User: A tyrosine on one strand of my target, an excisionase family DNA binding protein from Maribacter, lies against several residues of a nanobody binder. How do the two fit together?

Target: MLKKTTQVDHVSAEDLTRTILDGVEQKINAFEERLTSKEPPEFLNRNQVANYLGISLPTVHDWSKKGILKPYKIGNRVRYRREDIIATLERSRES

Starting nanobody: QVQLQESGGGLVQPGGSLRLSCAASGTIRLSYKVGWYRQAPGKERELVASITRSGRTVYAESVEGRFTISRDNVKNTLYLQMNSLKPEDTAMYYCRDRTRNSWGQGTQVTVSS

Structure prediction before any mutation:
């Protein structure tokens, strides 16, 4: 189905509908962002990782270099995914 | 049901570049938590990069400086610009809308000489 408006002074019903739906979805996404700010953080700093796993900061660094921990960059900061840290802890409990 | 379609993968030489795209279908728009994941054979799927609607980005340290994630909220499309590609970047790359827990079908990226 071809419904196109280009360089015209009027807006098709289809274009208006998309505009309205985009605005509604943007508000829903903003609301979702507010709700997730109340959850445990997605990313942890080095100190939190060391404390969570019961290891030293040098060991956190060493494990990052070895690929045991996967470091992420948020701006200039190094962080670790909470989910990855939980998985590492669960593996150590099994062994 | 959100439909995500990745494109832009392919075979490229080391040091080359690719740009991946992910489009969401219909009137469904990408949510505030979207990102790219990859999975090499025999390895776990890992987060490569993510971006929020406001533009805050996260990158795996292994790709930081080489990959750039972006989104175009008007076109409802997520992108991953991959530069300075290395053989270890070889993997199936997936687009994910984390809020809706939706995945695309994946696009293969192969880096070999």
């Amino acid at each position: 189905m071809l419904k196109k408006t280009t360089q015209v002074d009027h807006v098709s019903a289809e274009d208006l509908t998309r505009t309205i739906l985009d605005g509604v979805e943007q508000k829903i996404n903003a609301f979702e962002e507010r709700l997730t700010s109340k959850e445990p953080p997605e990313f942890l700093n080095r100190n939190q990782v060391a404390n969570y796993l019961g290891i030293s900061l040098p060991t956190v660094h060493d494990w990052s270099k070895k690929g045991i921990l996967k470091p992420y960059k948020i701006g200039n900061r190094v962080r670790y995914r909470r989910e990855d840290i939980i998985a590492t802890l669960e593996r150590s409990r099994e062994s | 049901q959100v439909q995500l379609q990745e494109s832009g993968g392919g075979l490229v030489q080391p040091g080359g570049s690719l740009r991946l795209s992910c489009a969401a279908s219909g009137t469904i728009r990408l949510s505030y938590k979207v990102g790219w994941y990859r999975q090499a054979p025999g390895k776990e799927r890992e987060l490569v990069a993510s971006i929020t609607r406001s533009g805050r980005t996260v990158y795996a340290e292994s790709v930081e400086g080489r990959f750039t994630i972006s989104r175009d909220n008007v076109k409802n499309t997520l992108y991953l610009q991959m530069n300075s590609l290395k053989p270890e970047d070889t993997a199936m790359y997936y687009c994910r809308d984390r809020t809706r827990n939706s995945w695309g079908q994946g696009t293969q990226v192969t880096v070999s000489s």

Model: Every structure and binding effect here is computed, not measured. Numbering runs sequentially along each chain, with no antibody scheme. That tyrosine is target Tyr72, touched by binder Leu47, Val58 and Ala60. Beside it, binder Tyr59 and Glu61 form backbone hydrogen bonds with target Lys73 and Pro71. The binder's CDR1 and CDR2 loops meet an acidic target helix, while CDR3 reaches target Glu42.

User: The first candidate changes binder tyrosine 59 to aspartate and arginine 100 to asparagine. Tyr59, in CDR2, has that backbone bond; Arg100, in CDR3, has no steady partner. Describe the change in predicted affinity.

Model: Predicted affinity falls sharply, and no reliable binding pose emerges. Aspartate may be poorly suited to strand-like backbone pairing, though either replacement could be responsible.

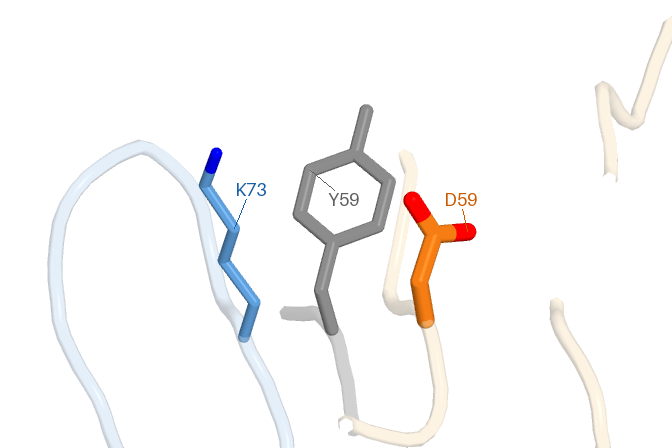
Binder tyrosine 59 to aspartate beside target Lys73, with the old side chain gray, the new one orange and the target blue. In every panel, a dashed line is a polar contact in that particular model; only those that persist from model to model count as bonds in the text.

User: Binder Arg29, in CDR1, rests against target Glu25, and Arg98, in CDR3, forms a salt bridge with target Glu42. How would you describe the impact of arginine 29 to tyrosine with arginine 98 to tryptophan?

Model: Negative, the prediction suggests. Tyr29 meets target Ile28, while Trp98 finds no lasting contact. Binder Tyr37 and Ser54 gain hydrogen bonds to target Arg81 and Glu33, but removing two positive charges from an acidic neighbourhood probably costs more.

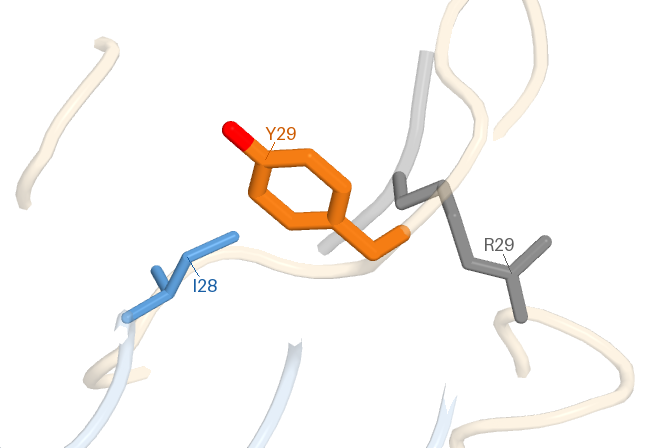
Arginine 29 to tyrosine near target Ile28, with the old binder overlaid on the new pose.

User: In CDR2, Arg53 touches target Asn29, and Val58 nestles against target Phe43, Tyr72 and Ile74. How's binding affected by arginine 53 to glutamine and valine 58 to phenylalanine?

Model: Very negatively, in the prediction, with no dependable pose. Phenylalanine may be too bulky for the hydrophobic patch that valine fits, although its effect isn't isolated.

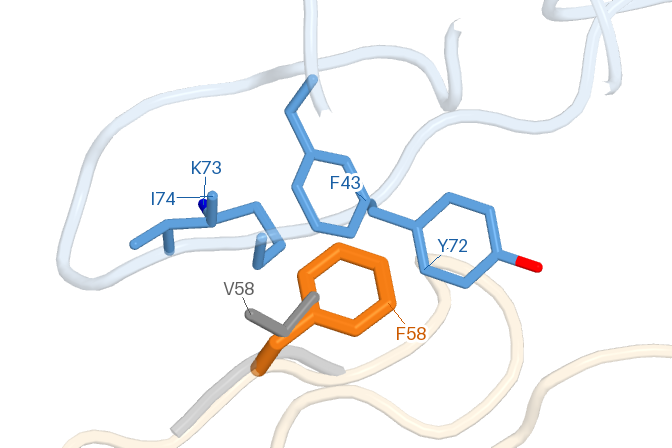
Valine 58 to phenylalanine, overlaid on the earlier pose, with target Phe43, Tyr72, Lys73 and Ile74.

User: What's the verdict on threonine 27 to glutamate, tyrosine 32 to tryptophan and arginine 53 to isoleucine? In CDR1, Thr27 has no stable contact and Tyr32 lies against target Glu32, Glu33 and Thr36; Arg53 meets target Asn29.

Model: Unfavourable, with much weaker predicted binding and no trustworthy pose. A larger ring and a more negative binder could both suit the acidic helix poorly.

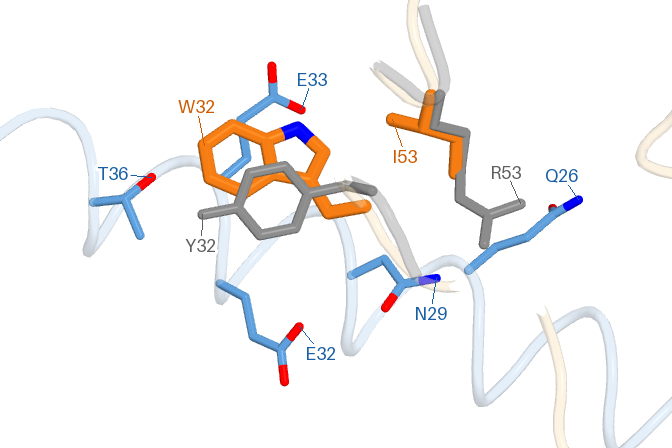
Tyrosine 32 to tryptophan and arginine 53 to isoleucine, overlaid on the earlier pose, with target Asn29, Glu32, Glu33 and Thr36.

User: Do threonine 52 to glutamine and tyrosine 59 to isoleucine push affinity up or down? Thr52, in CDR2, lacks a steady partner, and Tyr59 pairs with the backbone of target Lys73.

Model: Up, by the prediction, making this the running best. Gln52 finds no steady partner either, Ile59 keeps the backbone bond, and binder Glu64 gains a salt bridge to target Lys73. Isoleucine, branched close to the backbone, favours extended strands and may steady this pairing.

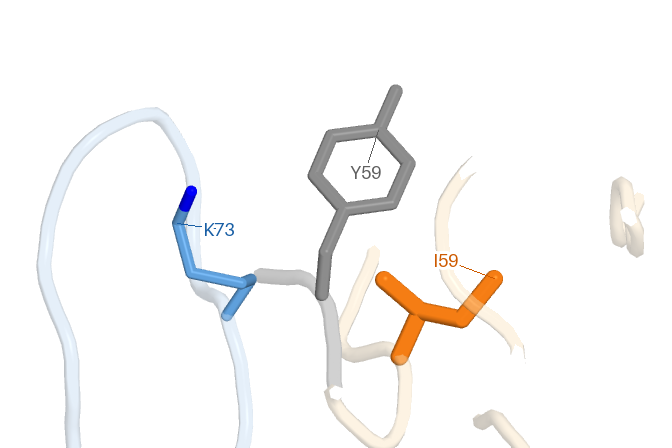
Tyrosine 59 to isoleucine beside target Lys73.

User: In this running best, binder Tyr32 has no steady contact and Lys33 forms a salt bridge with target Glu42. If we swap tyrosine 32 to phenylalanine and lysine 33 to leucine, does the binder hold on differently?

Model: Not really; predicted binding is much as before. Phe32 leans on target Glu32, while Leu33 only grazes target Glu42, so new packing may offset the lost bridge. Neither is carried forward.

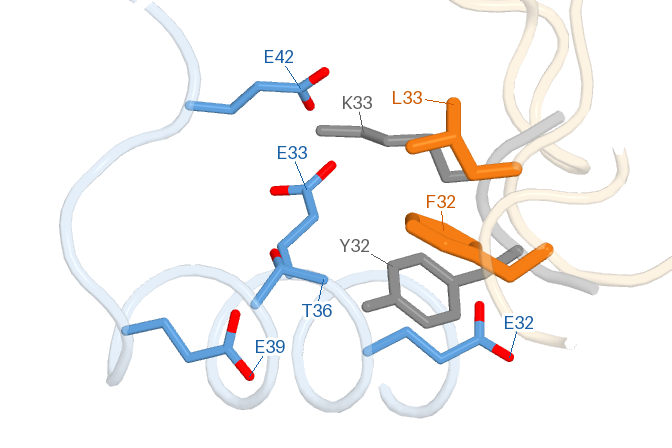
Tyrosine 32 to phenylalanine and lysine 33 to leucine, with target Glu32, Glu33 and Glu42.

User: Describe the effect of tyrosine 32 to tryptophan with valine 58 to phenylalanine. Binder Tyr32 is unengaged, and Val58 sits on target Phe43, Tyr72 and Ile74.

Model: Predicted affinity falls steeply, leaving no reliable pose. Crowding at the hydrophobic patch is plausible, but both replacements appear in earlier candidates that lose their pose, so the blame can't be divided.

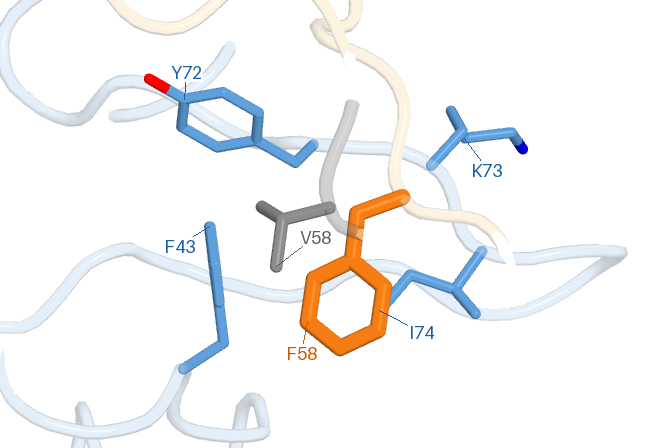
Valine 58 to phenylalanine among target Phe43, Tyr72, Lys73 and Ile74.

User: What's the impact of arginine 53 to tyrosine, serine 54 to tyrosine, threonine 57 to valine and isoleucine 59 to methionine, all in CDR2? Arg53 brushes target Glu25 and Asn29, Ser54 is unengaged, Thr57 skims target Lys73, Ile74 and Gly75, and Ile59 has its backbone bond.

Model: Negative, as modelled. Neither tyrosine finds a steady partner, while Val57 and Met59 keep the old contacts. The pose shifts, bringing binder Arg29, Leu30 and Tyr32 to target Asp22, Gln26 and Ala30, perhaps a less suitable stretch of helix.

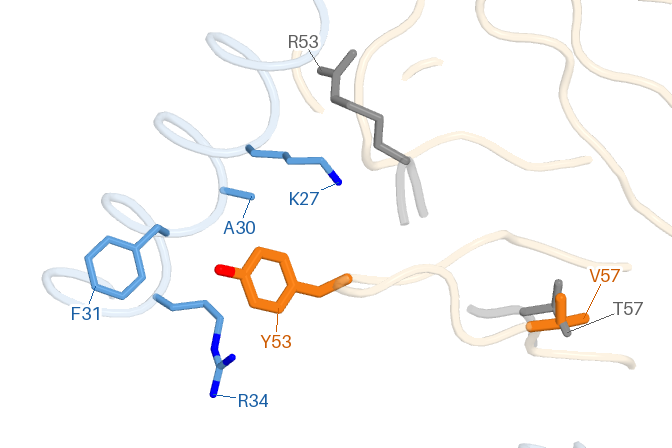
Arginine 53 to tyrosine and threonine 57 to valine, with the old binder overlaid on the new pose and target Lys27, Ala30, Phe31 and Arg34 drawn.

User: How's binding affected by tyrosine 32 to arginine, serine 54 to glycine, threonine 57 to isoleucine and isoleucine 59 to aspartate? The first two lack steady contacts, Thr57 skims the target strand, and Ile59 bonds to target Lys73.

Model: Negatively, in the prediction. Contacts at all four positions are unchanged, but binder Lys33 loses its bridge to target Glu42, while binder Arg56 settles against target Ile74. Asp59 can evidently keep the backbone bond, though it may support the strand shape less well.

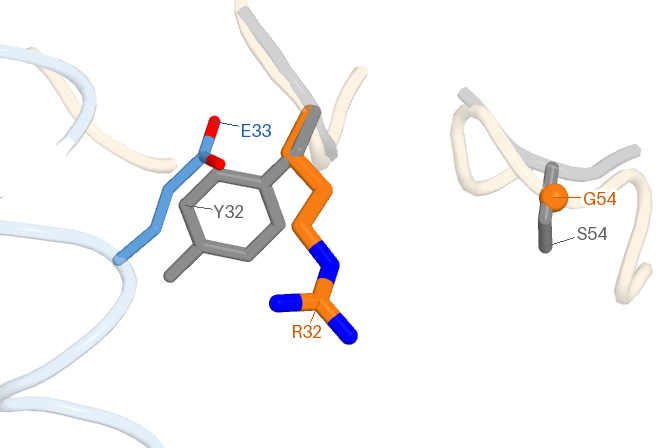
Tyrosine 32 to arginine and serine 54 to glycine near target Glu33, with the old binder overlaid on the new pose.

User: Binder Lys33 pairs with target Glu42, Arg53 brushes the helix, and Val58 covers the hydrophobic patch. What's the verdict on lysine 33 to asparagine, arginine 53 to glutamine and valine 58 to leucine?

Model: Strongly unfavourable for predicted binding, with no convincing pose. Leucine is hydrophobic too, so shape may matter at the patch, but two positive charges also disappear.

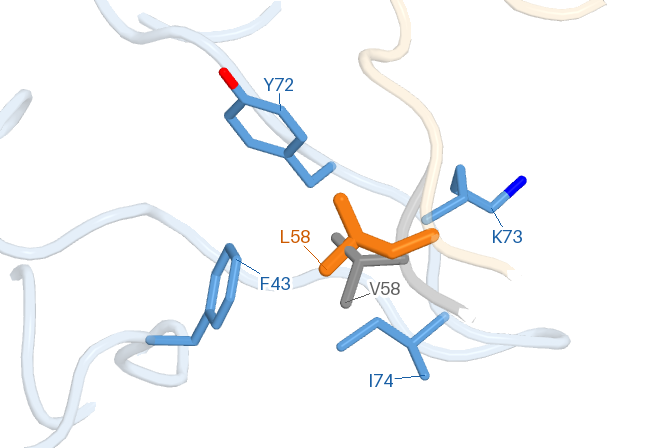
Valine 58 to leucine against target Phe43, Tyr72, Lys73 and Ile74.

User: In your opinion, do tyrosine 32 to asparagine, serine 54 to histidine and isoleucine 59 to leucine move affinity up or down? Only Ile59 has a steady contact, with target Lys73.

Model: Neither direction, the prediction suggests, so the running best stands. Asn32 lightly touches target Glu32 and Glu33, His54 stays unengaged, and Leu59 preserves the backbone bond. Another aliphatic side chain seems acceptable at 59.

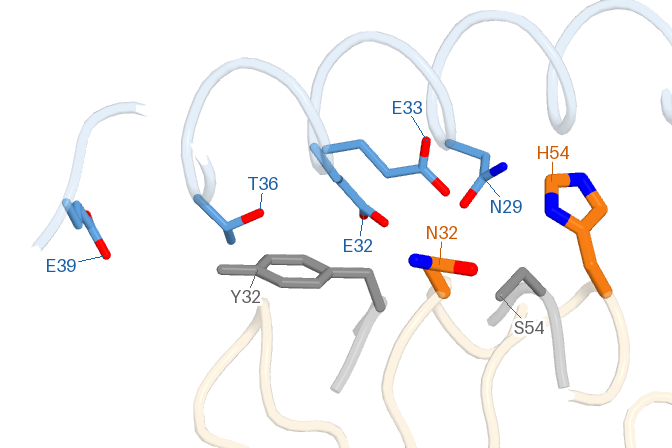
Tyrosine 32 to asparagine and serine 54 to histidine, with target Asn29, Glu32, Glu33 and Thr36.

User: If we swap tyrosine 32 to lysine and serine 54 to arginine, both unengaged positions, does the binder's hold change?

Model: Not really; the computed hold is about the same, and neither is kept. Neither new side chain finds a lasting partner, suggesting that positive charge near the acidic helix is not enough by itself.

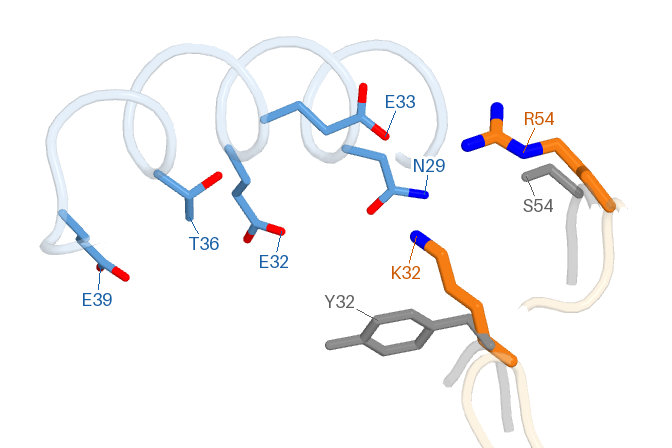
Tyrosine 32 to lysine and serine 54 to arginine, with target Asn29, Glu32, Glu33 and Glu39.

User: Describe the change from arginine 53 to leucine, valine 58 to leucine and isoleucine 59 to asparagine. The originals respectively brush the helix, cover the hydrophobic patch and bond to target Lys73.

Model: Predicted affinity drops a long way, and the pose is uncertain. Every candidate enlarging Val58 shares this result, which suggests a tight fit there, though other replacements always accompany it.

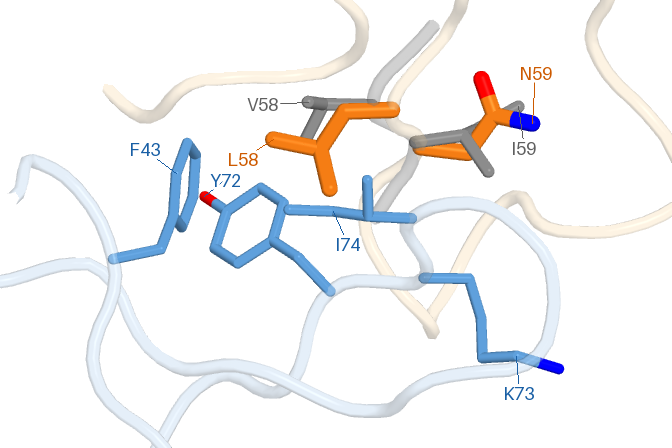
Valine 58 to leucine and isoleucine 59 to asparagine, overlaid on the earlier pose, with target Phe43, Tyr72, Lys73 and Ile74.

User: How would you describe the impact of arginine 53 to serine and isoleucine 59 to tyrosine, starting from that same light helix contact and backbone bond?

Model: Negative, by the computation. Ser53 has no steady contact, and although Tyr59 keeps the backbone bond, binder Glu64 loses its bridge to target Lys73. That bridge arrives with Ile59 in the earlier candidate, so this side chain may influence its neighbours' geometry.

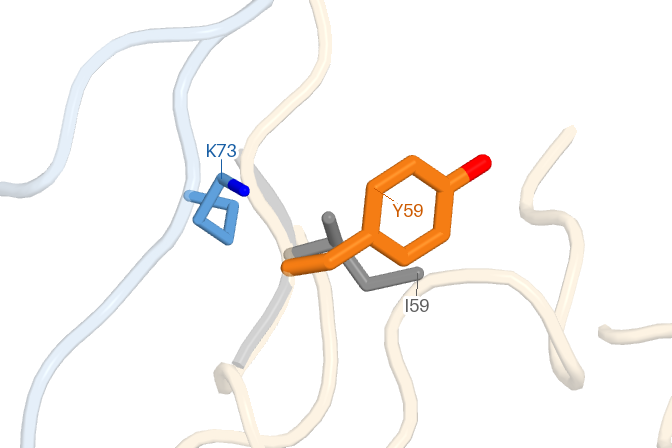
Isoleucine 59 to tyrosine beside target Lys73, with the old binder overlaid on the new pose.

User: In CDR2, Gln52 is unengaged and Arg56 just reaches target Ile74. How's binding affected by glutamine 52 to threonine and arginine 56 to glutamine?

Model: It isn't, really, in the prediction, and the running best stays. Contacts at both positions are unchanged. Since restoring Thr52 seems to cost little, Ile59 is the likelier source of the earlier gain.

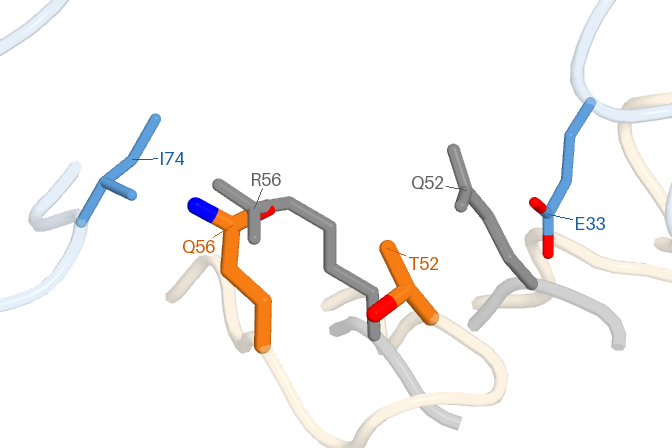
Arginine 56 to glutamine and glutamine 52 to threonine, with target Glu33 and Ile74.

User: What's the verdict on tyrosine 32 to isoleucine, threonine 57 to proline and threonine 99 to leucine? Binder Tyr32 and CDR3's Thr99 lack steady contacts; Thr57 skims target Lys73, Ile74 and Gly75.

Model: Favourable: predicted binding improves, and all three join the running best. Ile32 lies against target Asn29, Glu32 and Glu33, with a backbone hydrogen bond to Glu32. Leu99 also meets that glutamate, and Pro57 skims as before. Binder Arg29 gains packing with target Ile28, a hydrogen bond to Asn29 and a salt bridge to Glu32, though binder Lys33 loses its Glu42 bridge. The aliphatic side chains probably help seat the loops on the helix, but no single replacement can take the credit.

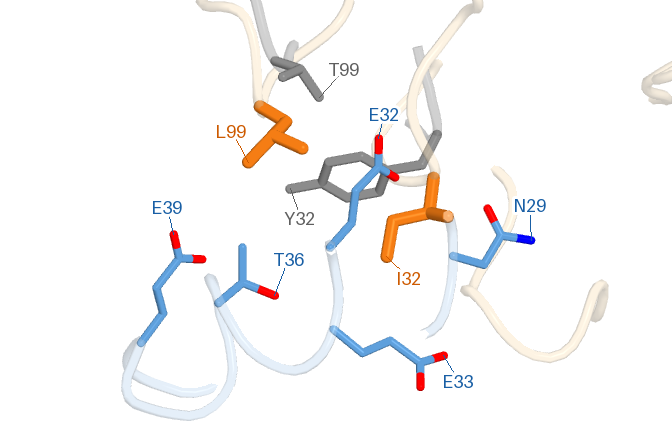
Tyrosine 32 to isoleucine and threonine 99 to leucine, with target Asn29, Glu32, Glu33 and Thr36.

User: Binder Arg53 now forms a salt bridge with target Glu33, Arg98 with target Glu42 and Glu83, and Arg100 with target Glu32, which Leu99 touches. Do arginine 53 to glycine, arginine 98 to asparagine, leucine 99 to isoleucine and arginine 100 to lysine push affinity up or down?

Model: Up, as predicted, giving a new running best. Gly53 only grazes target Glu33, Asn98 and Lys100 have no steady partners, and Ile99 stays against target Glu32. Binder Ser31 gains a hydrogen bond to that glutamate, Arg29 packs against target Glu25, and Lys33 trades target Glu39 for Glu42. Binder Glu46 and Arg56 lose packing with target Lys70 and Ile74. The contacts don't fully explain the gain; shedding long arginines may let CDR1 settle better.

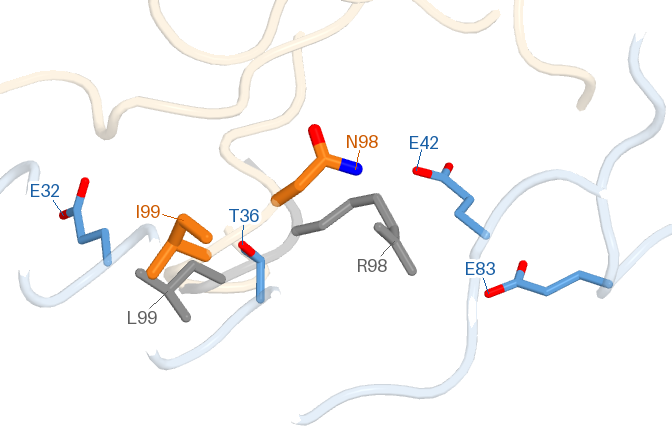
Leucine 99 to isoleucine and arginine 98 to asparagine, with target Glu32, Thr36, Glu42 and Glu83.

User: Binder Ser31 and Ile32 both bond to target Glu32, Ile32 packs along the helix, and Lys33 pairs with target Glu42. With serine 31 to glycine, isoleucine 32 to valine and lysine 33 to glutamate, does the binder hold on differently?

Model: Yes, it is predicted to lose much of its hold, with no reliable pose. The new glutamate may repel target Glu42, while glycine could loosen the loop and valine offers less packing surface.

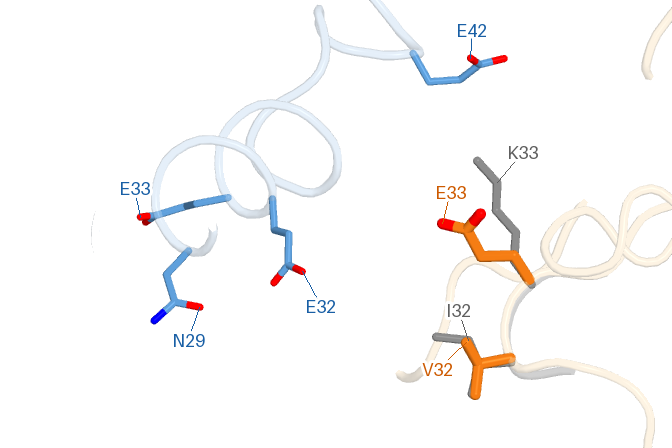
Isoleucine 32 to valine and lysine 33 to glutamate, with target Asn29, Glu32, Glu33 and Glu42.

User: Describe the change from glutamine 52 to threonine, glycine 53 to arginine, isoleucine 59 to tyrosine and isoleucine 99 to threonine. Gln52 now hydrogen-bonds to target Thr36, Gly53 grazes target Glu33, Ile59 bonds to target Lys73, and Ile99 touches target Glu32.

Model: Predicted affinity falls sharply. Tyr59 keeps the backbone bond, but the other three have no steady contacts. Binder Arg29 loses target Ile28, Asn29 and Glu32, and binder Arg96 comes close to target Arg81. A weaker grip on the helix and repulsion between like charges probably both contribute.

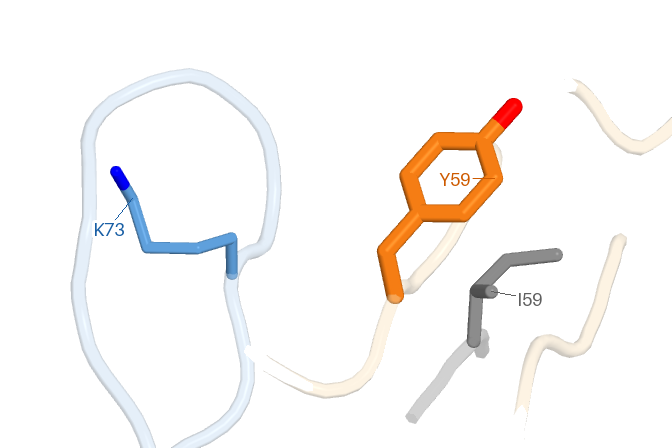
Isoleucine 59 to tyrosine next to target Lys73.

User: Which design comes out best overall?

Model: The one carrying Ile32, Gln52, Gly53, Pro57, Ile59, Asn98, Ile99 and Lys100. It is predicted to bind far better than the start, with a confidently modelled interface.

Its sequence: QVQLQESGGGLVQPGGSLRLSCAASGTIRLSIKVGWYRQAPGKERELVASIQGSGRPVIAESVEGRFTISRDNVKNTLYLQMNSLKPEDTAMYYCRDNIKNSWGQGTQVTVSS

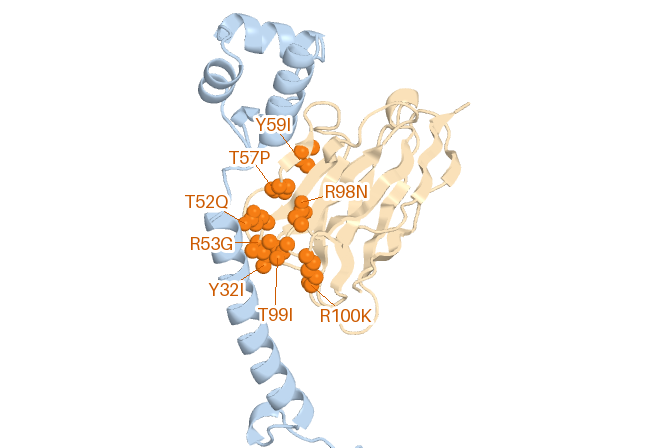
The final complex, target pale blue and binder pale orange, with side chains that differ from the start as orange spheres.

User: What does this target want from a binder?

Model: The predictions favour a grip on two surfaces. Around target Tyr72, they favour binder Leu47 and a compact Val58 on the hydrophobic patch, backbone pairing through Glu61 and an aliphatic residue at 59, and binder Glu46 and Glu64 opposite target Lys70 and Lys73.

On the helix, they favour surrounding target Glu32 with a positive Arg29, a hydrogen-bonding Ser31 and aliphatic side chains at binder positions 32 and 99. Binder Gln52 reaches target Thr36, and Lys33 pairs with Glu42 in the target's adjoining loop.

They disfavour candidates with larger side chains at binder position 58, tryptophan at 32, a negative charge at 33, or aspartate or a return to tyrosine at 59, and simply adding positive charge brings no predicted gain. Because the replacements come in groups, each preference is an inference.